The target was the bacterial protein GrdX.

Target sequence: MEFTIVTNNSEVSKKYGDTYNVHYEQCSYEGILTVARDYVHKGYGLLTHPLSGSVKPNETPFKTIIVVKNNVDHSMDSLKIIESSIETASKFKYSKKTTDEEILDDFRCIDLSLVENVINRLA

Starting nanobody sequence: QVQLQESGGGLVQAGGSLKLSCTASGLKKKPFSQGWFRQIARKKREFVASINIVDGYTNYLDSVKGRFIISRDDAKNTLYLQMNSLKPEDTAVYYCAAEELFIFTEDEESYEYWGQGTQVTVSS

Predicted starting complex, target first:
Amino acid sequence: MEFTIVTNNSEVSKKYGDTYNVHYEQCSYEGILTVARDYVHKGYGLLTHPLSGSVKPNETPFKTIIVVKNNVDHSMDSLKIIESSIETASKFKYSKKTTDEEILDDFRCIDLSLVENVINRLA
Amino acid sequence: QVQLQESGGGLVQAGGSLKLSCTASGLKKKPFSQGWFRQIARKKREFVASINIVDGYTNYLDSVKGRFIISRDDAKNTLYLQMNSLKPEDTAVYYCAAEELFIFTEDEESYEYWGQGTQVTVSS
């Protein structure tokens, strides 16, 4: 299965960029959701839920979403899910996020670990 | 031929617990989503819970959130529904369902494969 990893987490790009299609973008949590939405508008389907693995979406700035190109008529469900996810995330966009680099590194590692689990299930 | 088979239903007093199981066979590849639906007498089947097999994302009917836990054992190819703090209004025939598509839907029409159902009866 050919999939694309859409992420704002540089650690995901470092680990998987040579092996898989990775779309890395340096942006906010909400920003990466809109990048994923652009993929869905181009006919990609969501393989993972945009809010999956988010323990506290109001605290972590990092998010990875996996999409797959297909021509099946399920793009409407992906559109509903990504739009609902953006709406949910917008409730927290004004929440104060940490600037402590050690804590940010922890969030990057958590996101990477979740992606590793997903990739292992896809293999 | 795909077959889903539920077990674990029965009679339980209000406040009690039951754990439903659903074993799948004959799938050509891992399903992307599995779920539980229920049919209360003389009503339409309603969504209860679903799990995305790829990323583990779960979704629940609001009235069961916090009381029911959906899970899956990949090695046994078995889906579970742990039902806690059961209420008389949870009385229904519970069905497991599976689909091979990339959707997280509460819509029963999106699920291609269904089990025969198992009765859960919660007495007051």

All structures and binding effects here were predicted by a model, so experiments might show otherwise.

The first variant, F32W+Y57E, was predicted to bind far more weakly than the starting nanobody, which remained the baseline. Binder Phe32 had rested against target Met1, and binder Tyr57 against target His49, Leu51 and Ser52. The variant could not be placed reliably on GrdX. Replacing a packed ring with a charged glutamate was a plausible cause, although the larger tryptophan may also have fitted poorly.

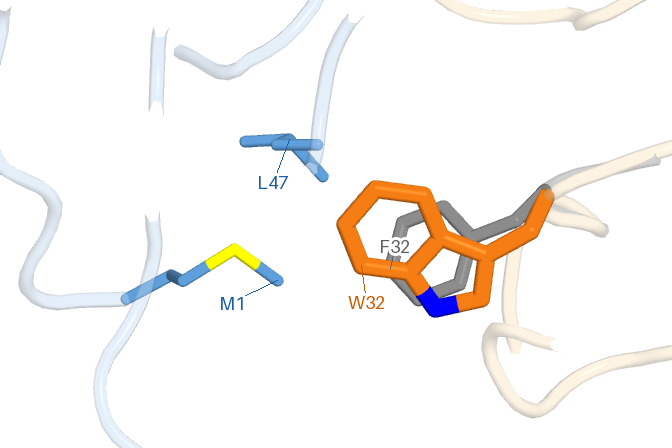
F32W is overlaid on the baseline pose, with the old side chain gray, the new one orange, and target Met1 and Leu47 blue. In every panel, a dashed line is a polar contact in that particular model; the description keeps to bonds found in a majority of the models.

With D55R+L101I+S110G, predicted affinity decreased sharply, and no dependable complex emerged. Binder Asp55 had packed against target Thr48 and Ser52 and formed hydrogen bonds to Ser52 and the His49 backbone. A long, positive arginine was unlikely to reproduce the bonds of a short carboxylate. Binder Leu101 and Ser110 had made little or no contact, so their substitutions were less obvious suspects.

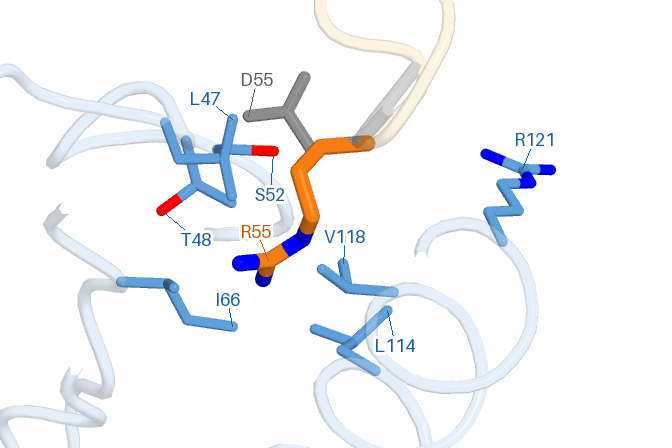
D55R is overlaid on the baseline pose near target Thr48, Ser52, Val118 and Arg121.

V54L+L101Y was predicted to bind more tightly and became the baseline. Binder Val54 had touched target Leu47, Val118 and Leu122; the longer Leu54 kept both leucine contacts and reached Arg121 in place of Val118. Binder Tyr101 only grazed target Leu47. Better filling of this largely hydrophobic patch may have helped, but neither substitution was tested alone. Elsewhere, binder Phe32 and Phe104 lost their steady contacts.

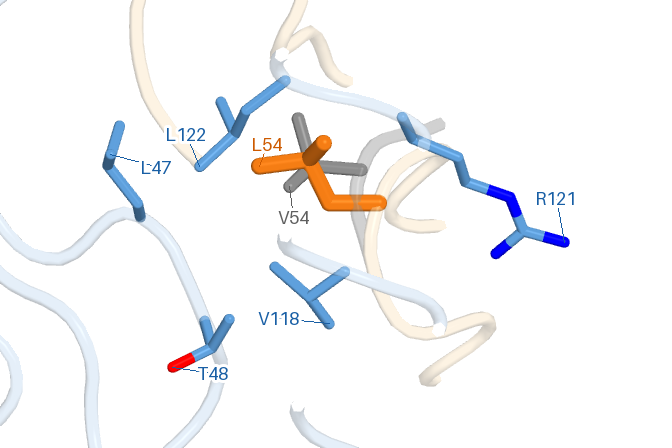
V54L is shown with target Leu47, Val118, Arg121 and Leu122.

P31L+I53D brought a large decrease in predicted affinity and left the binding mode uncertain. Binder Pro31 had made no lasting contact, while Ile53 had formed a backbone hydrogen bond to target Arg121. An aspartate might seem suited to a nearby arginine, but a backbone bond does not mean that the side chain faces the same partner. Either substitution could instead have disturbed the shape of its loop.

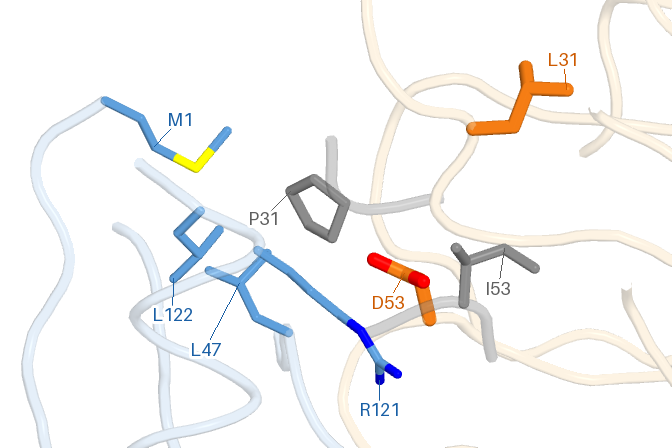
P31L+I53D is overlaid on the baseline pose near target Met1, Leu47, Arg121 and Leu122.

The variant Y57V+I103K+D107E was predicted to bind much more weakly, with no trustworthy placement. Valine offered less surface than binder Tyr57 had presented to target His49, Leu51 and Ser52. Lysine put a charge where binder Ile103 had met the nonpolar target residues Leu46 and Leu47. Binder Asp107 had lain near target Asp77, and glutamate preserved that potentially repulsive negative charge.

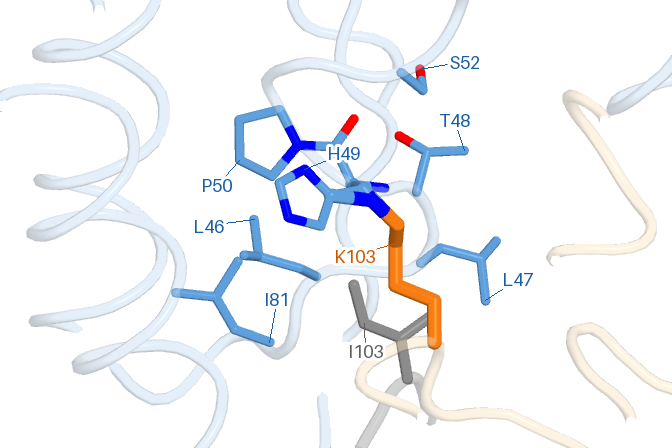
I103K is shown with target Leu46, Leu47, His49 and Ile81.

For P31F+D55S+S110Q, predicted affinity decreased greatly, and the complex was poorly defined. Serine can form hydrogen bonds, but it is shorter than aspartate and uncharged, so it may not have sustained those from binder Asp55 to target His49 and Ser52. Losing the rigidity of binder Pro31, or enlarging binder Ser110 beside target His74 and Asp77, could also have contributed.

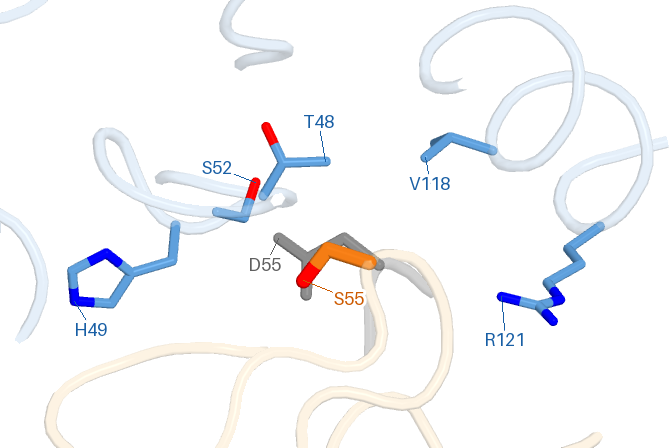
D55S is overlaid on the baseline pose near target Thr48, His49 and Ser52.

I53T+D55L+F104L was predicted to bind far more weakly and found no convincing position on the target. Leucine resembles aspartate in shape, but its side chain could accept none of the hydrogen bonds made by binder Asp55. This seemed the likeliest cost, since binder Phe104 had lacked a steady partner and Ile53 had bonded to target Arg121 through backbone atoms that threonine also has.

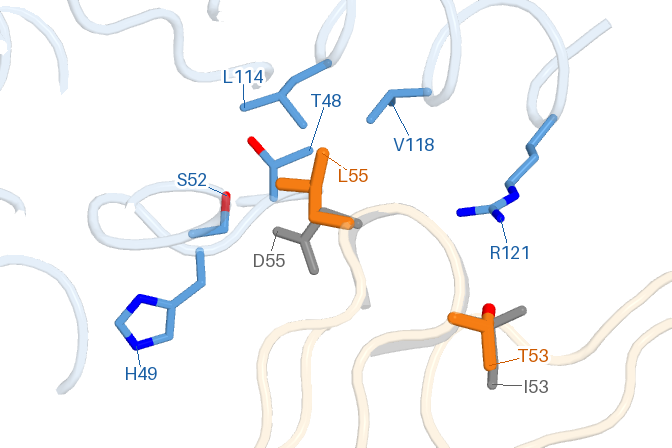
I53T+D55L is overlaid on the baseline pose near target His49, Ser52 and Arg121.

After D55T+Y101L, predicted affinity decreased steeply, and the new contacts could not be assigned. Y101L merely restored a residue with which the starting nanobody had formed a modelled complex, giving up a faint touch on target Leu47. Suspicion therefore fell on binder Thr55, whose branched, neutral side chain probably replaced the carboxylate poorly at target His49 and Ser52.

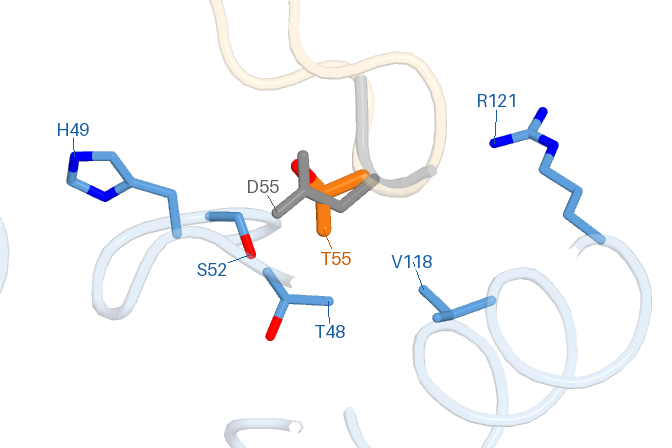
D55T is overlaid on the baseline pose near target Thr48, His49 and Ser52.

With F32L+F104D+S110R, predicted affinity increased, and all three substitutions joined the baseline. Binder Ser110 had only brushed target His74 and Asp77, whereas the longer, positive Arg110 formed a salt bridge with Asp77. Neither phenylalanine had held a steady contact; now binder Leu32 packed against target Leu47, and binder Asp104 lightly touched target Ile81. Both the charge pair and the added hydrophobic contact were plausible sources of the gain.

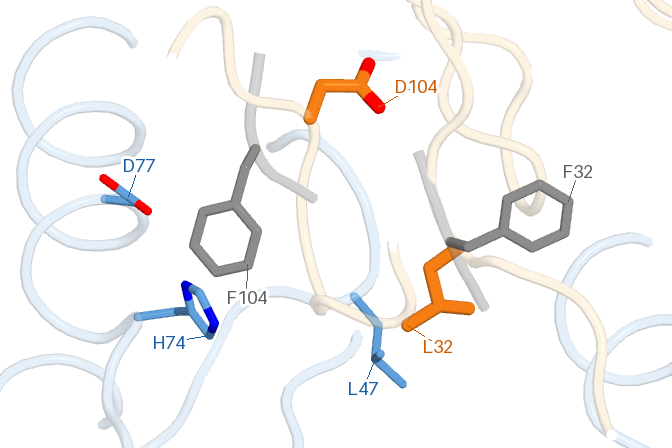
F32L+F104D is shown with target Leu47, His74 and Asp77.

Y57N+Y101T+R110Y was predicted to bind much more weakly than this baseline, and its orientation was unresolved. It removed the ring of binder Tyr57 from the target loop around Leu51, and that of binder Tyr101 from target His74, where it had by then settled. It also removed the positive partner of target Asp77. Any of these losses could have mattered.

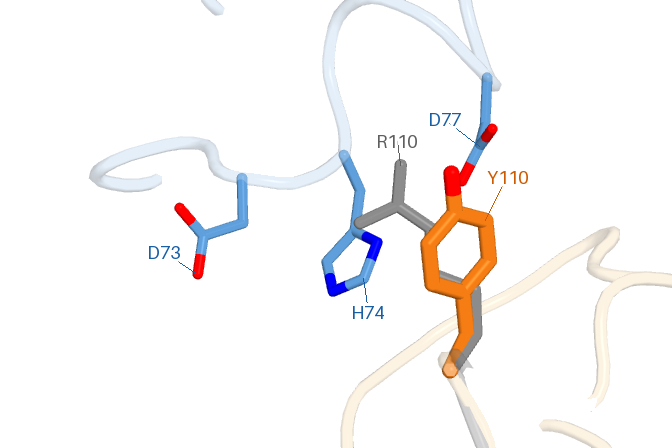
R110Y is overlaid on the baseline pose near target Asp73, His74 and Asp77.

N52R+Y101N decreased predicted affinity by a wide margin, leaving no reliable structure of the complex. Binder Asn52 had formed a hydrogen bond to the backbone of target Leu47, a close approach that probably left little room for arginine. Meanwhile, the small, polar Asn101 of the binder was unlikely to match the packing of tyrosine against target His74.

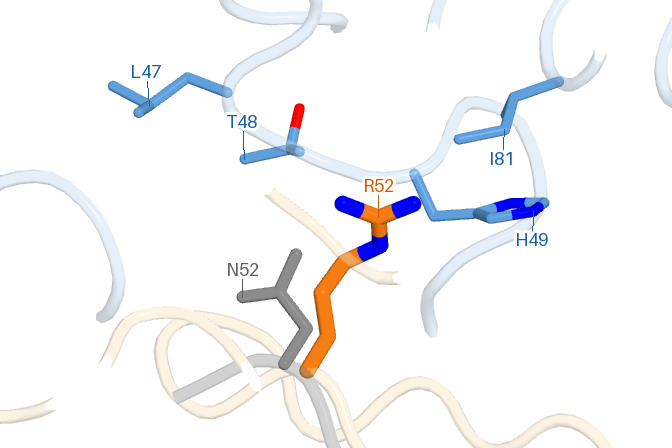
N52R is shown with target Leu47, Thr48, His49 and Ile81.

The variant D55Y+Y101H was predicted to bind far more weakly and adopted no clear binding mode. A bulky tyrosine probably could not fit where binder Asp55 had bonded to target His49 and Ser52, and binder His101 offered a smaller ring to target His74. Every replacement of Asp55 had fared badly, although always alongside other substitutions.

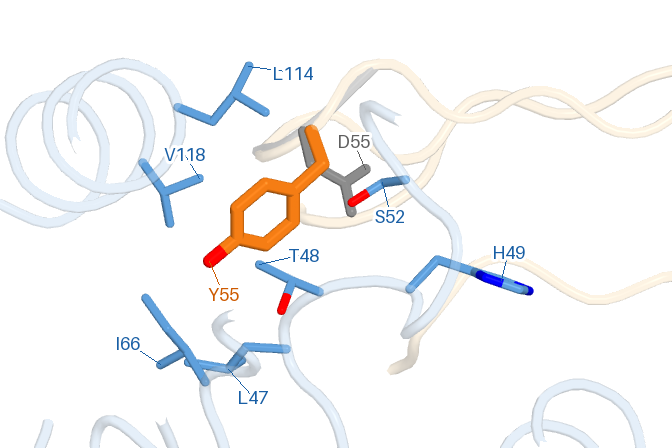
D55Y is overlaid on the baseline pose near target Thr48, His49 and Ser52.

K30S+Y57F was predicted to bind more tightly and was carried forward. Binder Phe57 retained the contacts of tyrosine with target His49, Leu51 and Ser52, suggesting that the ring mattered and the hydroxyl was dispensable. Neither lysine nor serine at binder position 30 engaged the target steadily. Binder Asp104 gained packing against target His49, but the contacts did not reveal which substitution produced the improvement.

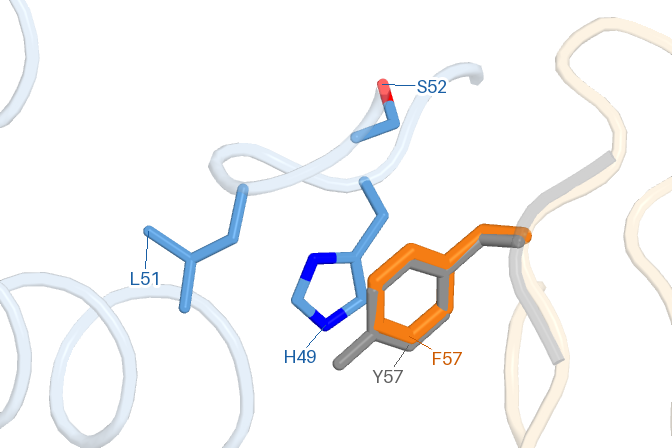
Y57F is shown with target His49, Leu51 and Ser52.

For P31L+E100D+F102L, predicted affinity decreased greatly, although a complex could still be modelled. Binder Phe102 had lain against target Val72 and Asp77, whereas Leu102 met His74 and Asp77. Binder Tyr101 also lost its hold on target Val72, its partner in the baseline. Binder Leu31 only skimmed target Leu122, and binder position 100 stayed unengaged. The loss of aromatic packing around Val72 offered the simplest explanation.

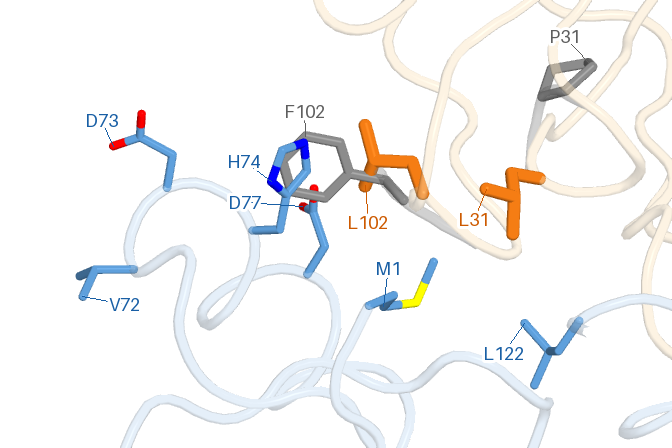
P31L+F102L is shown with target Val72, His74, Asp77 and Leu122.

I103T+E106T was predicted to bind much more weakly and could not be positioned with confidence. Binder Ile103 had nestled among target Leu46, Leu47, His49 and Ile81, whereas binder Glu106 had no consistent partner. The smaller, more polar Thr103 probably filled this mostly hydrophobic site poorly.

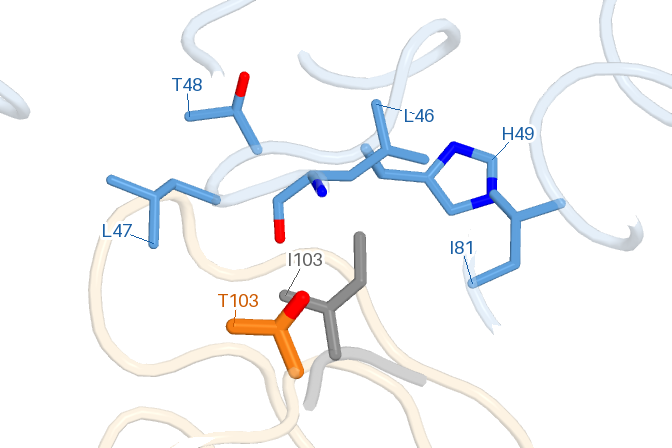
I103T is overlaid on the baseline pose near target Leu46, Leu47, His49 and Ile81.

The best design carried K30S+F32L+V54L+Y57F+L101Y+F104D+S110R. It was predicted to bind far more tightly than the starting nanobody, with a confidently modelled interface.

Final sequence: QVQLQESGGGLVQAGGSLKLSCTASGLKKSPLSQGWFRQIARKKREFVASINILDGFTNYLDSVKGRFIISRDDAKNTLYLQMNSLKPEDTAVYYCAAEEYFIDTEDEERYEYWGQGTQVTVSS

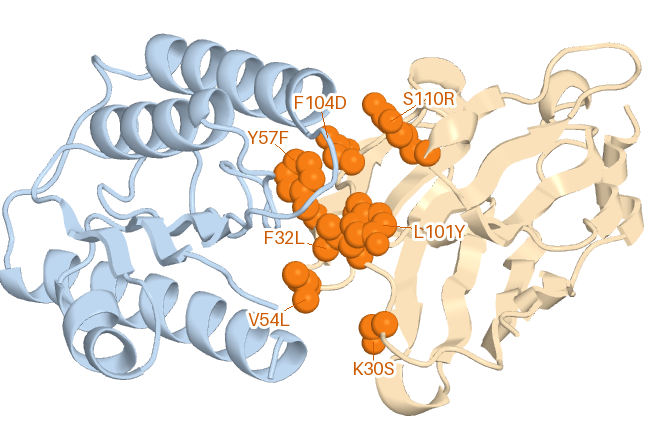
The final complex is shown with the target pale blue, the binder pale orange and the substituted side chains as orange spheres.

Overall, the predictions favored a binder that combined small polar side chains with nonpolar packing along the target loop from Leu46 to Ser52. In CDR2, with positions numbered sequentially along the chain, binder Asn52 and Asp55 supplied hydrogen bonds, while an aromatic ring at 57 covered target His49, Leu51 and Ser52. The aliphatic binder residues Leu32, Leu54 and Ile103 gathered around target Leu47.

Nearby, the favored design placed aromatic binder residues at 101 and 102 against target Val72. Salt bridges joined binder Arg110 to target Asp77, and binder framework residue Asp74 to target Arg121. The predictions disfavored variants that replaced binder Asp55, enlarged Asn52, removed the ring at 57 or 102, or made position 103 polar or charged. Because substitutions always came in combination, each of these preferences remained an inference.